# Side-chain changes in a minibinder for a Paracoccus invasion associated locus B family protein

The target was an invasion associated locus B family protein from Paracoccus, possibly a single domain of it. The site lay mainly across β-strands and adjoining loops, where aromatic side chains were interspersed with serines and charged residues. The binder, a 71-residue helical protein, faced it chiefly through helices 2 and 3.

Target sequence: MLKFAPRAAAAAAALAIAASSPVLAQDSTNVVGTEGDWTVFSANSPKECWAVSAPKSTQNLDASGKPKEVTRGDIRLYVAYRPGQSGEVSFSGGYPFAPDSAVEVNIGGNVFKLFTEGESAWTGSPADDAKLVSALRAGSSAVITGRSARGTVTKDTFSLSGITAATNKAQAACK

Starting binder sequence: DSAVEELYELFSRAKELIEEMDDSDDDDREPLKFQLQRLIREIVRFMRKNGLNTAFFRFLLDALKEALYQQ

In silico complex, binder last:
Amino acid sequence: MLKFAPRAAAAAAALAIAASSPVLAQDSTNVVGTEGDWTVFSANSPKECWAVSAPKSTQNLDASGKPKEVTRGDIRLYVAYRPGQSGEVSFSGGYPFAPDSAVEVNIGGNVFKLFTEGESAWTGSPADDAKLVSALRAGSSAVITGRSARGTVTKDTFSLSGITAATNKAQAACK
Amino acid sequence: DSAVEELYELFSRAKELIEEMDDSDDDDREPLKFQLQRLIREIVRFMRKNGLNTAFFRFLLDALKEALYQQ
Repeated sequence: MLKFAPRAAAAAAALAIAASSPVLAQDSTNVVGTEGDWTVFSANSPKECWAVSAPKSTQNLDASGKPKEVTRGDIRLYVAYRPGQSGEVSFSGGYPFAPDSAVEVNIGGNVFKLFTEGESAWTGSPADDAKLVSALRAGSSAVITGRSARGTVTKDTFSLSGITAATNKAQAACK
Repeated sequence: DSAVEELYELFSRAKELIEEMDDSDDDDREPLKFQLQRLIREIVRFMRKNGLNTAFFRFLLDALKEALYQQ
């Protein structure tokens, strides 16, 4: 009278549901995976895929270079892809940047300047994006420097560990 | 067809993202914040390219930035 069939069937059904749950549970955006210190997302309306990281360390300095306590929103570095397009880089600093200021990305002594808009910064062209993506993929860390209108200077240090795999995955997901 | 119509479409898409962010749990907002940031970038570029950096469209753009940053 002790048959394993009912429990085996229930276990198989539970495994099938669990195996399919991540894909079925998310409609508009999905975590595609994690590569080192980088997380990859995909979205379908519009179709976009990106790699994102948060800084390993942050510094907030006053105008004279001394440490200053500030409250900041989320600090994120992004490399994003749409179908048929090369990667685009943007930075969210968690505070409004000084109007008409530049954000600087330093990768192993190579410095790139980003235009600012509100709390975001990005390059001025796809050609500049391509240069910055190439530098990010070749580097080990990036230091991003921005400033507020009130004289606060921020320096945020990002690990580039896993960025090559993460950007490859993001680009492939939005082919 | 017209640049103004395309710009209104971009703003309409941004409004839909804000509404989705308002309906989402904190864990689900991370990717939506990125998508809205990207769309704001597109709007800024479109306005500059087409000479549409008017007071009205800047007002709409500022409202989007406020919704994204929520401070």

Every structure and effect reported here was computed, and none was measured. Each variant was compared with the parent sequence, the best design up to that point. All mutations were in the binder.

## Helix 2 near Trp50 and the end of helix 3

Mutating Gln35 to Arg raised the predicted affinity. On helix 2, glutamine had packed only against target Trp50. The longer, positively charged arginine also reached Ala43, paired with Glu48 and hydrogen-bonded to the backbone of Asn44 and Pro46, which may explain the gain. The mutation was retained.

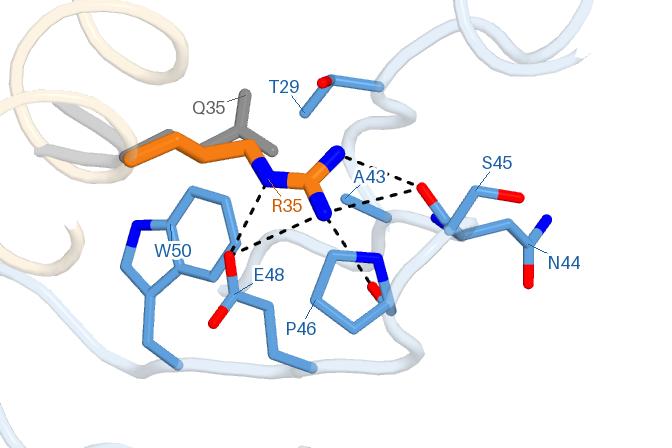
Gln35 to Arg near target Glu48 and Trp50, with the old binder overlaid on the new pose (old side chain gray, new orange, target residues blue). These views use one predicted model apiece and draw its polar contacts as dashes; some don't hold up in repeat predictions, and the text doesn't count them.

When Tyr69 to Trp was introduced, predicted binding stayed about the same. This helix 3 position moved from target Glu119 to Gly94, Tyr95 and Pro96, while binder Arg35 lost its salt bridge and one backbone hydrogen bond. Gains and losses may have cancelled, and the parent sequence was kept.

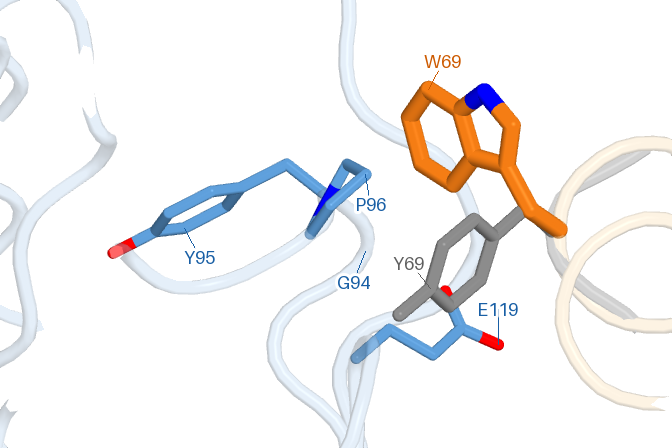
Tyr69 to Trp near target Tyr95, Pro96 and Glu119, with the old binder overlaid on the new pose.

Together, Leu68 to Tyr and Tyr69 to Ala made the modelled binder hold much more tightly. Leu68 had lacked a stable contact, whereas tyrosine hydrogen-bonded to target Ser92. Ala69 only grazed Glu119. The binder repositioned, and its Gln37 gained contacts with target Tyr78, Ser90 and Phe91. Both mutations were retained, their contributions unresolved.

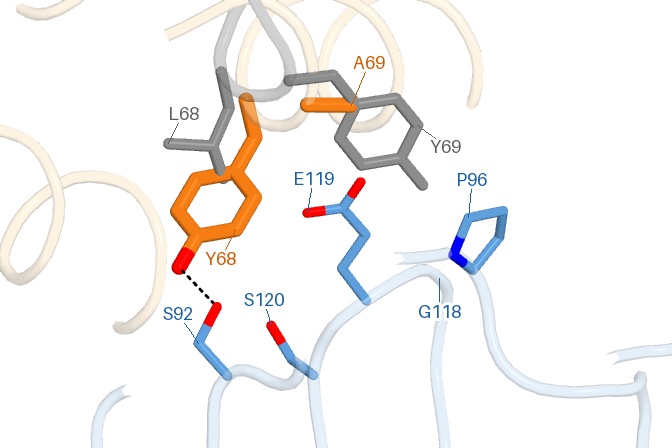
Leu68 to Tyr and Tyr69 to Ala near target Ser92 and Glu119.

## The middle of helix 2

After Gln37 to Met, the modelled interface was plausibly less stable. Glutamine had hydrogen-bonded to target Ser90, Ser120 and the Phe91 backbone. Methionine still packed against Tyr78 and Ser120 but had no amide to supply those bonds, a likely cause. Binder Arg41 also lost its salt bridge to target Asp129.

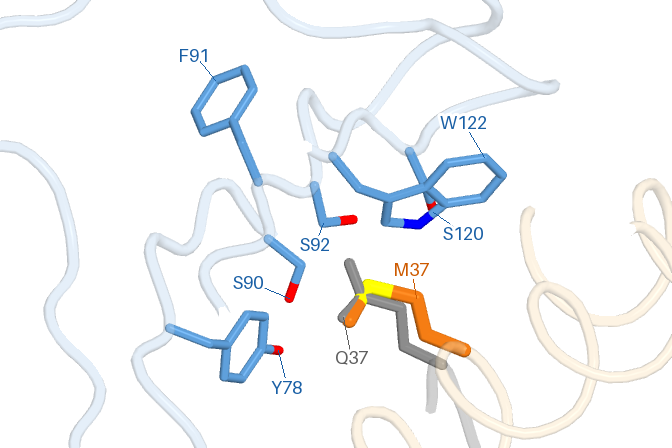
Gln37 to Met near target Ser90, Phe91 and Ser120.

The variant combining Phe34 to His with Glu42 to Tyr lost much of its predicted affinity. Phe34 had packed against target Trp50, Tyr78 and Ala80, and Glu42 had paired with Arg82. No reliable binding arrangement emerged, so the loss could not be traced to either position.

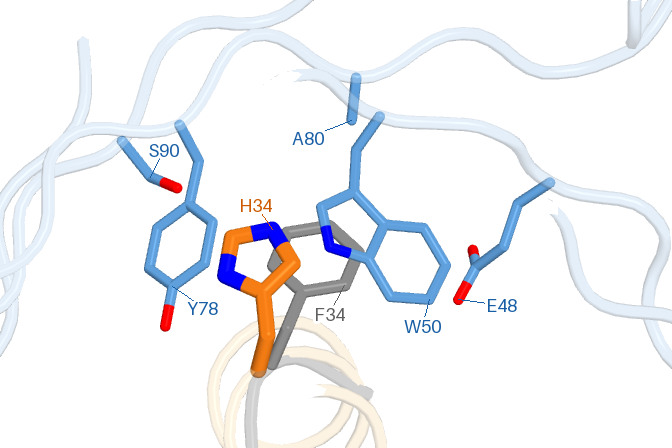
Phe34 to His near target Trp50 and Tyr78, with the variant overlaid on the earlier pose.

With Glu20 to Lys and Arg35 to Gln, predicted affinity neither rose nor fell appreciably. Lys20, on helix 1, removed a like-charge pairing with target Asp27. Gln35 kept only the Trp50 contact. Either the effects offset each other or arginine mattered less in this background, and the parent sequence was kept.

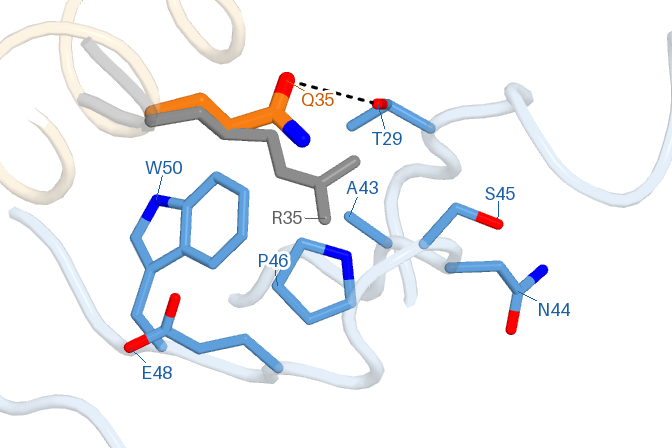
Arg35 to Gln near target Glu48 and Trp50.

When Phe34 to Trp and Ala69 to Tyr were introduced, predicted binding weakened greatly, and the binder could not be placed with confidence. Tryptophan may have crowded target Trp50 and Tyr78, but restoring Tyr69 beside binder Tyr68 could also have been responsible.

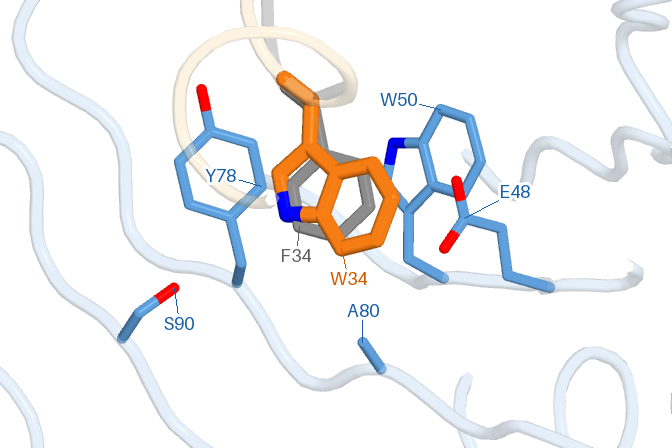
Phe34 to Trp near target Trp50, Tyr78 and Ala80.

Glu19 to Gln with Gln37 to Met loosened the binder's predicted hold. Position 19, on helix 1, made no lasting target contact in either form. Met37 again gave up the hydrogen bonds, consistent with its effect alone.

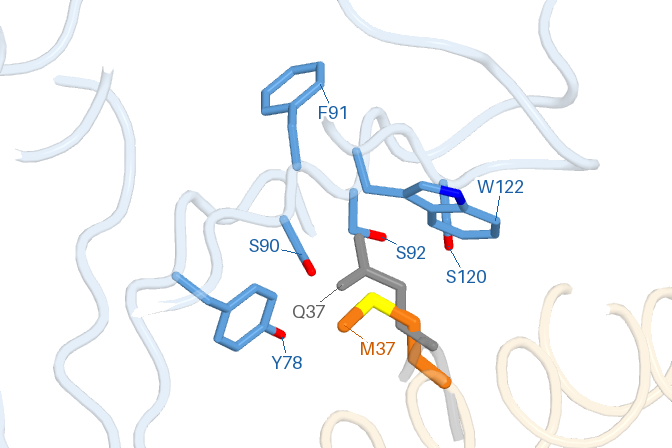
Gln37 to Met near target Tyr78, Ser90 and Ser120.

After Glu42 to Tyr alone, the modelled interface was plausibly far less stable, with no dependable placement. Neutral, bulky tyrosine could not replace the salt bridge to target Arg82, which may have offset the nearby positive charge of binder Arg38. This mutation could therefore account for the earlier loss with His34, leaving histidine's own effect unknown.

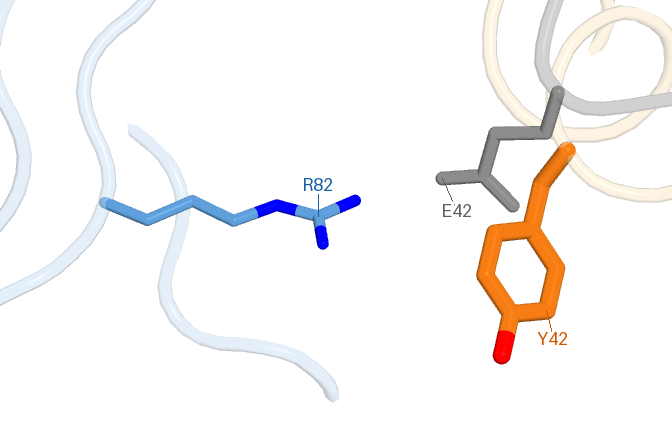
Glu42 to Tyr beside target Arg82.

## Helix 2 along the aromatic patch and serines

The variant carrying Arg35 to Trp and Glu42 to Asp lost predicted affinity. Tryptophan packed against target Ala43, Pro46, Glu48 and Trp50 but lacked arginine's polar bonds. The shorter Asp42 still paired with Arg82. Either mutation could have contributed.

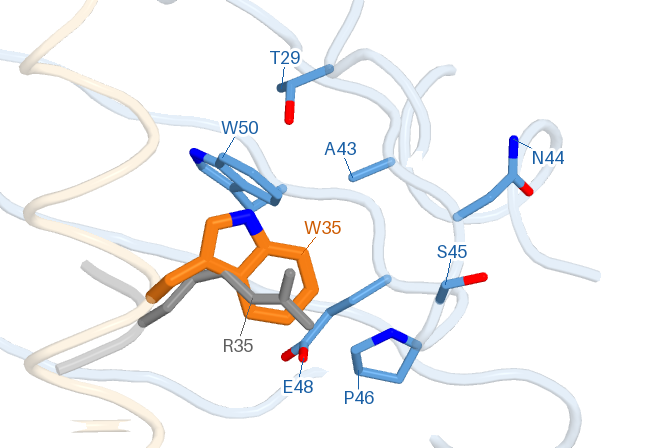
Arg35 to Trp near target Pro46, Glu48 and Trp50.

Phe34 to Arg lowered the predicted affinity sharply. Arginine still lay against target Trp50 and Tyr78, added salt bridges to Glu48 and Glu88, and hydrogen-bonded to Ser90. However, the Ala80 contact disappeared, the binder shifted, and its Arg35 lost both backbone hydrogen bonds. The new polar contacts apparently could not compensate for placing a charge on a hydrophobic patch.

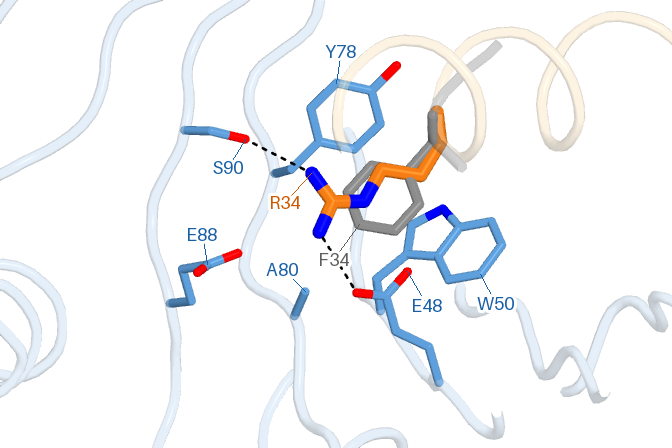
Phe34 to Arg near target Glu48, Trp50, Tyr78 and Glu88.

When Pro31 to Gly was introduced, predicted binding weakened. The proline ring had rested on target Thr29, Phe41 and Trp50, whereas glycine scarcely reached the surface. Lost packing and a more flexible start to helix 2 were both plausible causes.

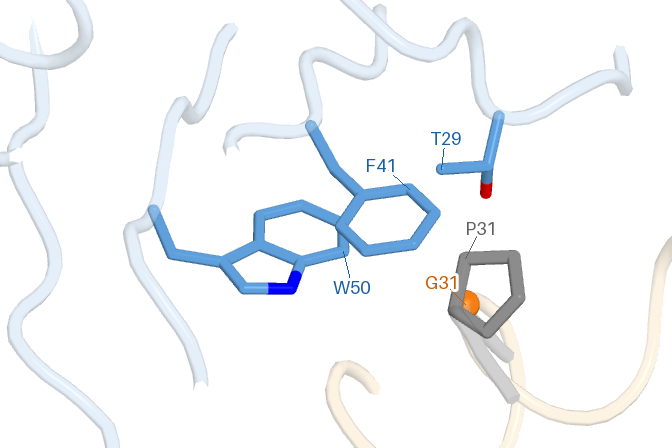
Pro31 to Gly near target Thr29, Phe41 and Trp50.

Glu19 to Trp with Gln37 to Asn made the modelled binder hold less tightly. Position 19 again had no persistent target contact. Asparagine kept the bonds to target Ser90 and Ser120 but lost the Phe91 backbone bond and the packing, suggesting that glutamine's extra length mattered.

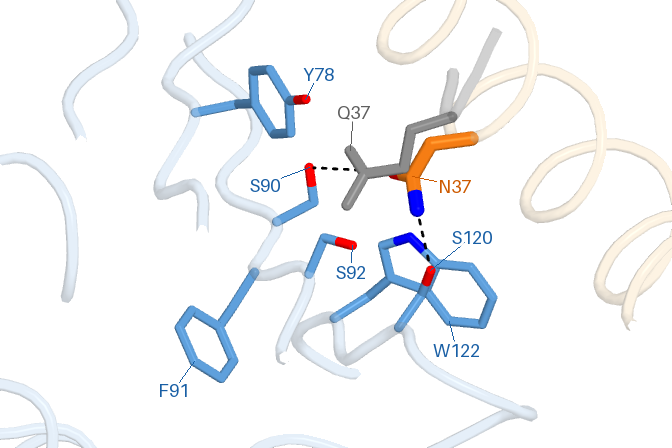
Gln37 to Asn near target Ser90, Phe91 and Ser120.

## Helix 2 and neighbouring segments

After Ile40 to Met and Arg45 to Tyr, the modelled interface was plausibly more stable. Met40 brushed target Ser120 and Trp122, where isoleucine had made no regular contact. Tyr45 exchanged a salt bridge with Glu88 for packing against Phe115 and Gly124 and a hydrogen bond to the Thr123 backbone. Binder Val44 also reached Phe115, and Leu61 met Glu117. The wider packing may explain the gain, although neither mutation was tested alone. Both were retained.

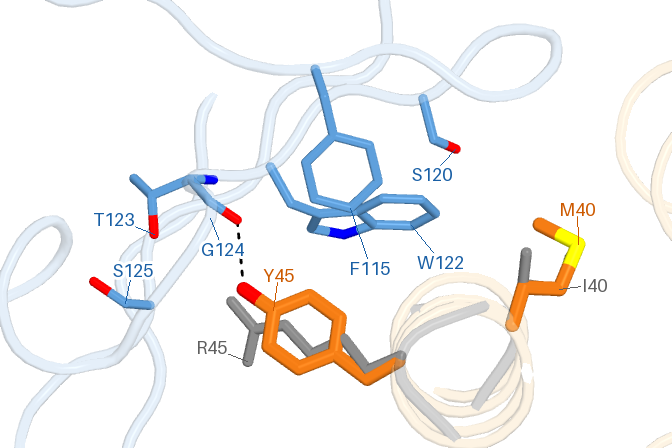
Ile40 to Met and Arg45 to Tyr near target Phe115, Trp122 and Thr123, with the old binder overlaid on the new pose.

The variant with Arg38 to Met and Thr54 to Lys lost a great deal of predicted affinity. Met38 packed against target Ala80 but gave up the Glu88 salt bridge. Lys54, at a loop position previously without stable contact, paired with target Asp100, and the binder shifted. The lost bridge was a plausible but unconfirmed cause.

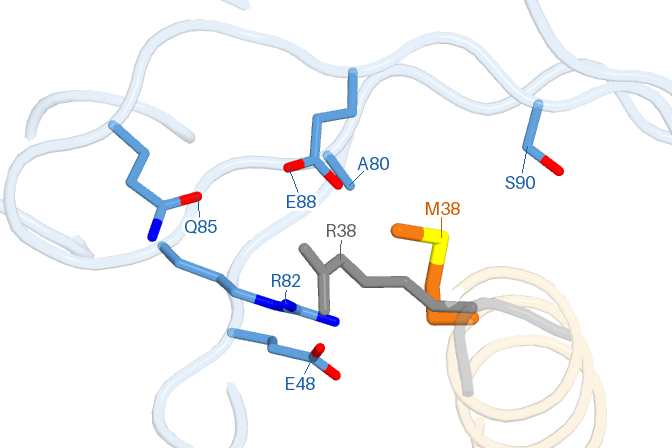
Arg38 to Met near target Ala80, Arg82 and Glu88.

With Arg35 to Ala and Leu61 to Val, predicted affinity fell steeply, and no trustworthy complex was obtained. Alanine was too short to reproduce arginine's contacts around target Glu48 and Trp50, while valine shortened a helix 3 side chain that had rested on Glu117. Their effects could not be separated.

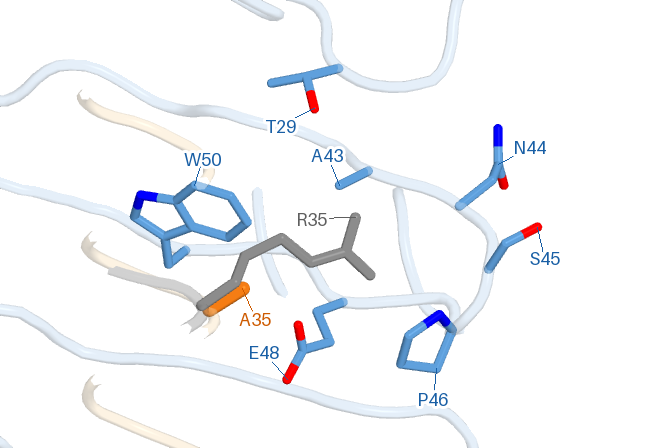
Arg35 to Ala near target Glu48 and Trp50, with the variant overlaid on the earlier pose.

## The interface as a whole

The best design carried Gln35 to Arg, Ile40 to Met, Arg45 to Tyr, Leu68 to Tyr and Tyr69 to Ala. Its interface was confidently modelled, and its predicted binding far exceeded that of the starting binder.

Final binder sequence: DSAVEELYELFSRAKELIEEMDDSDDDDREPLKFRLQRLMREIVYFMRKNGLNTAFFRFLLDALKEAYAQQ

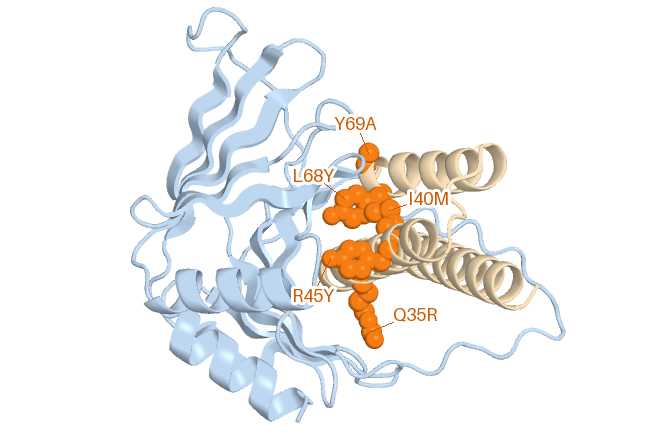
The final complex, with the target pale blue, the binder pale orange and side chains differing from the start as orange spheres.

The predictions favored a binder with Pro31 and Phe34 covering the target's aromatic patch around Trp50, Gln37 extending an amide to Ser90, Phe91 and Ser120, and acidic Glu42 facing Arg82. With less certainty, they favored arginines at binder positions 35 and 38, opposite target Glu48 and Glu88. Two pairs were favored as units: Tyr68 with a small Ala69 near target Ser92, and Met40 with an aromatic Tyr45 near target Trp122 and Phe115.

The clearest changes to avoid, according to the predictions, were glycine at binder position 31, arginine at 34, methionine at 37 and tyrosine at 42. Additional salt bridges did not ensure better predicted binding when they came at the expense of established packing and hydrogen bonds.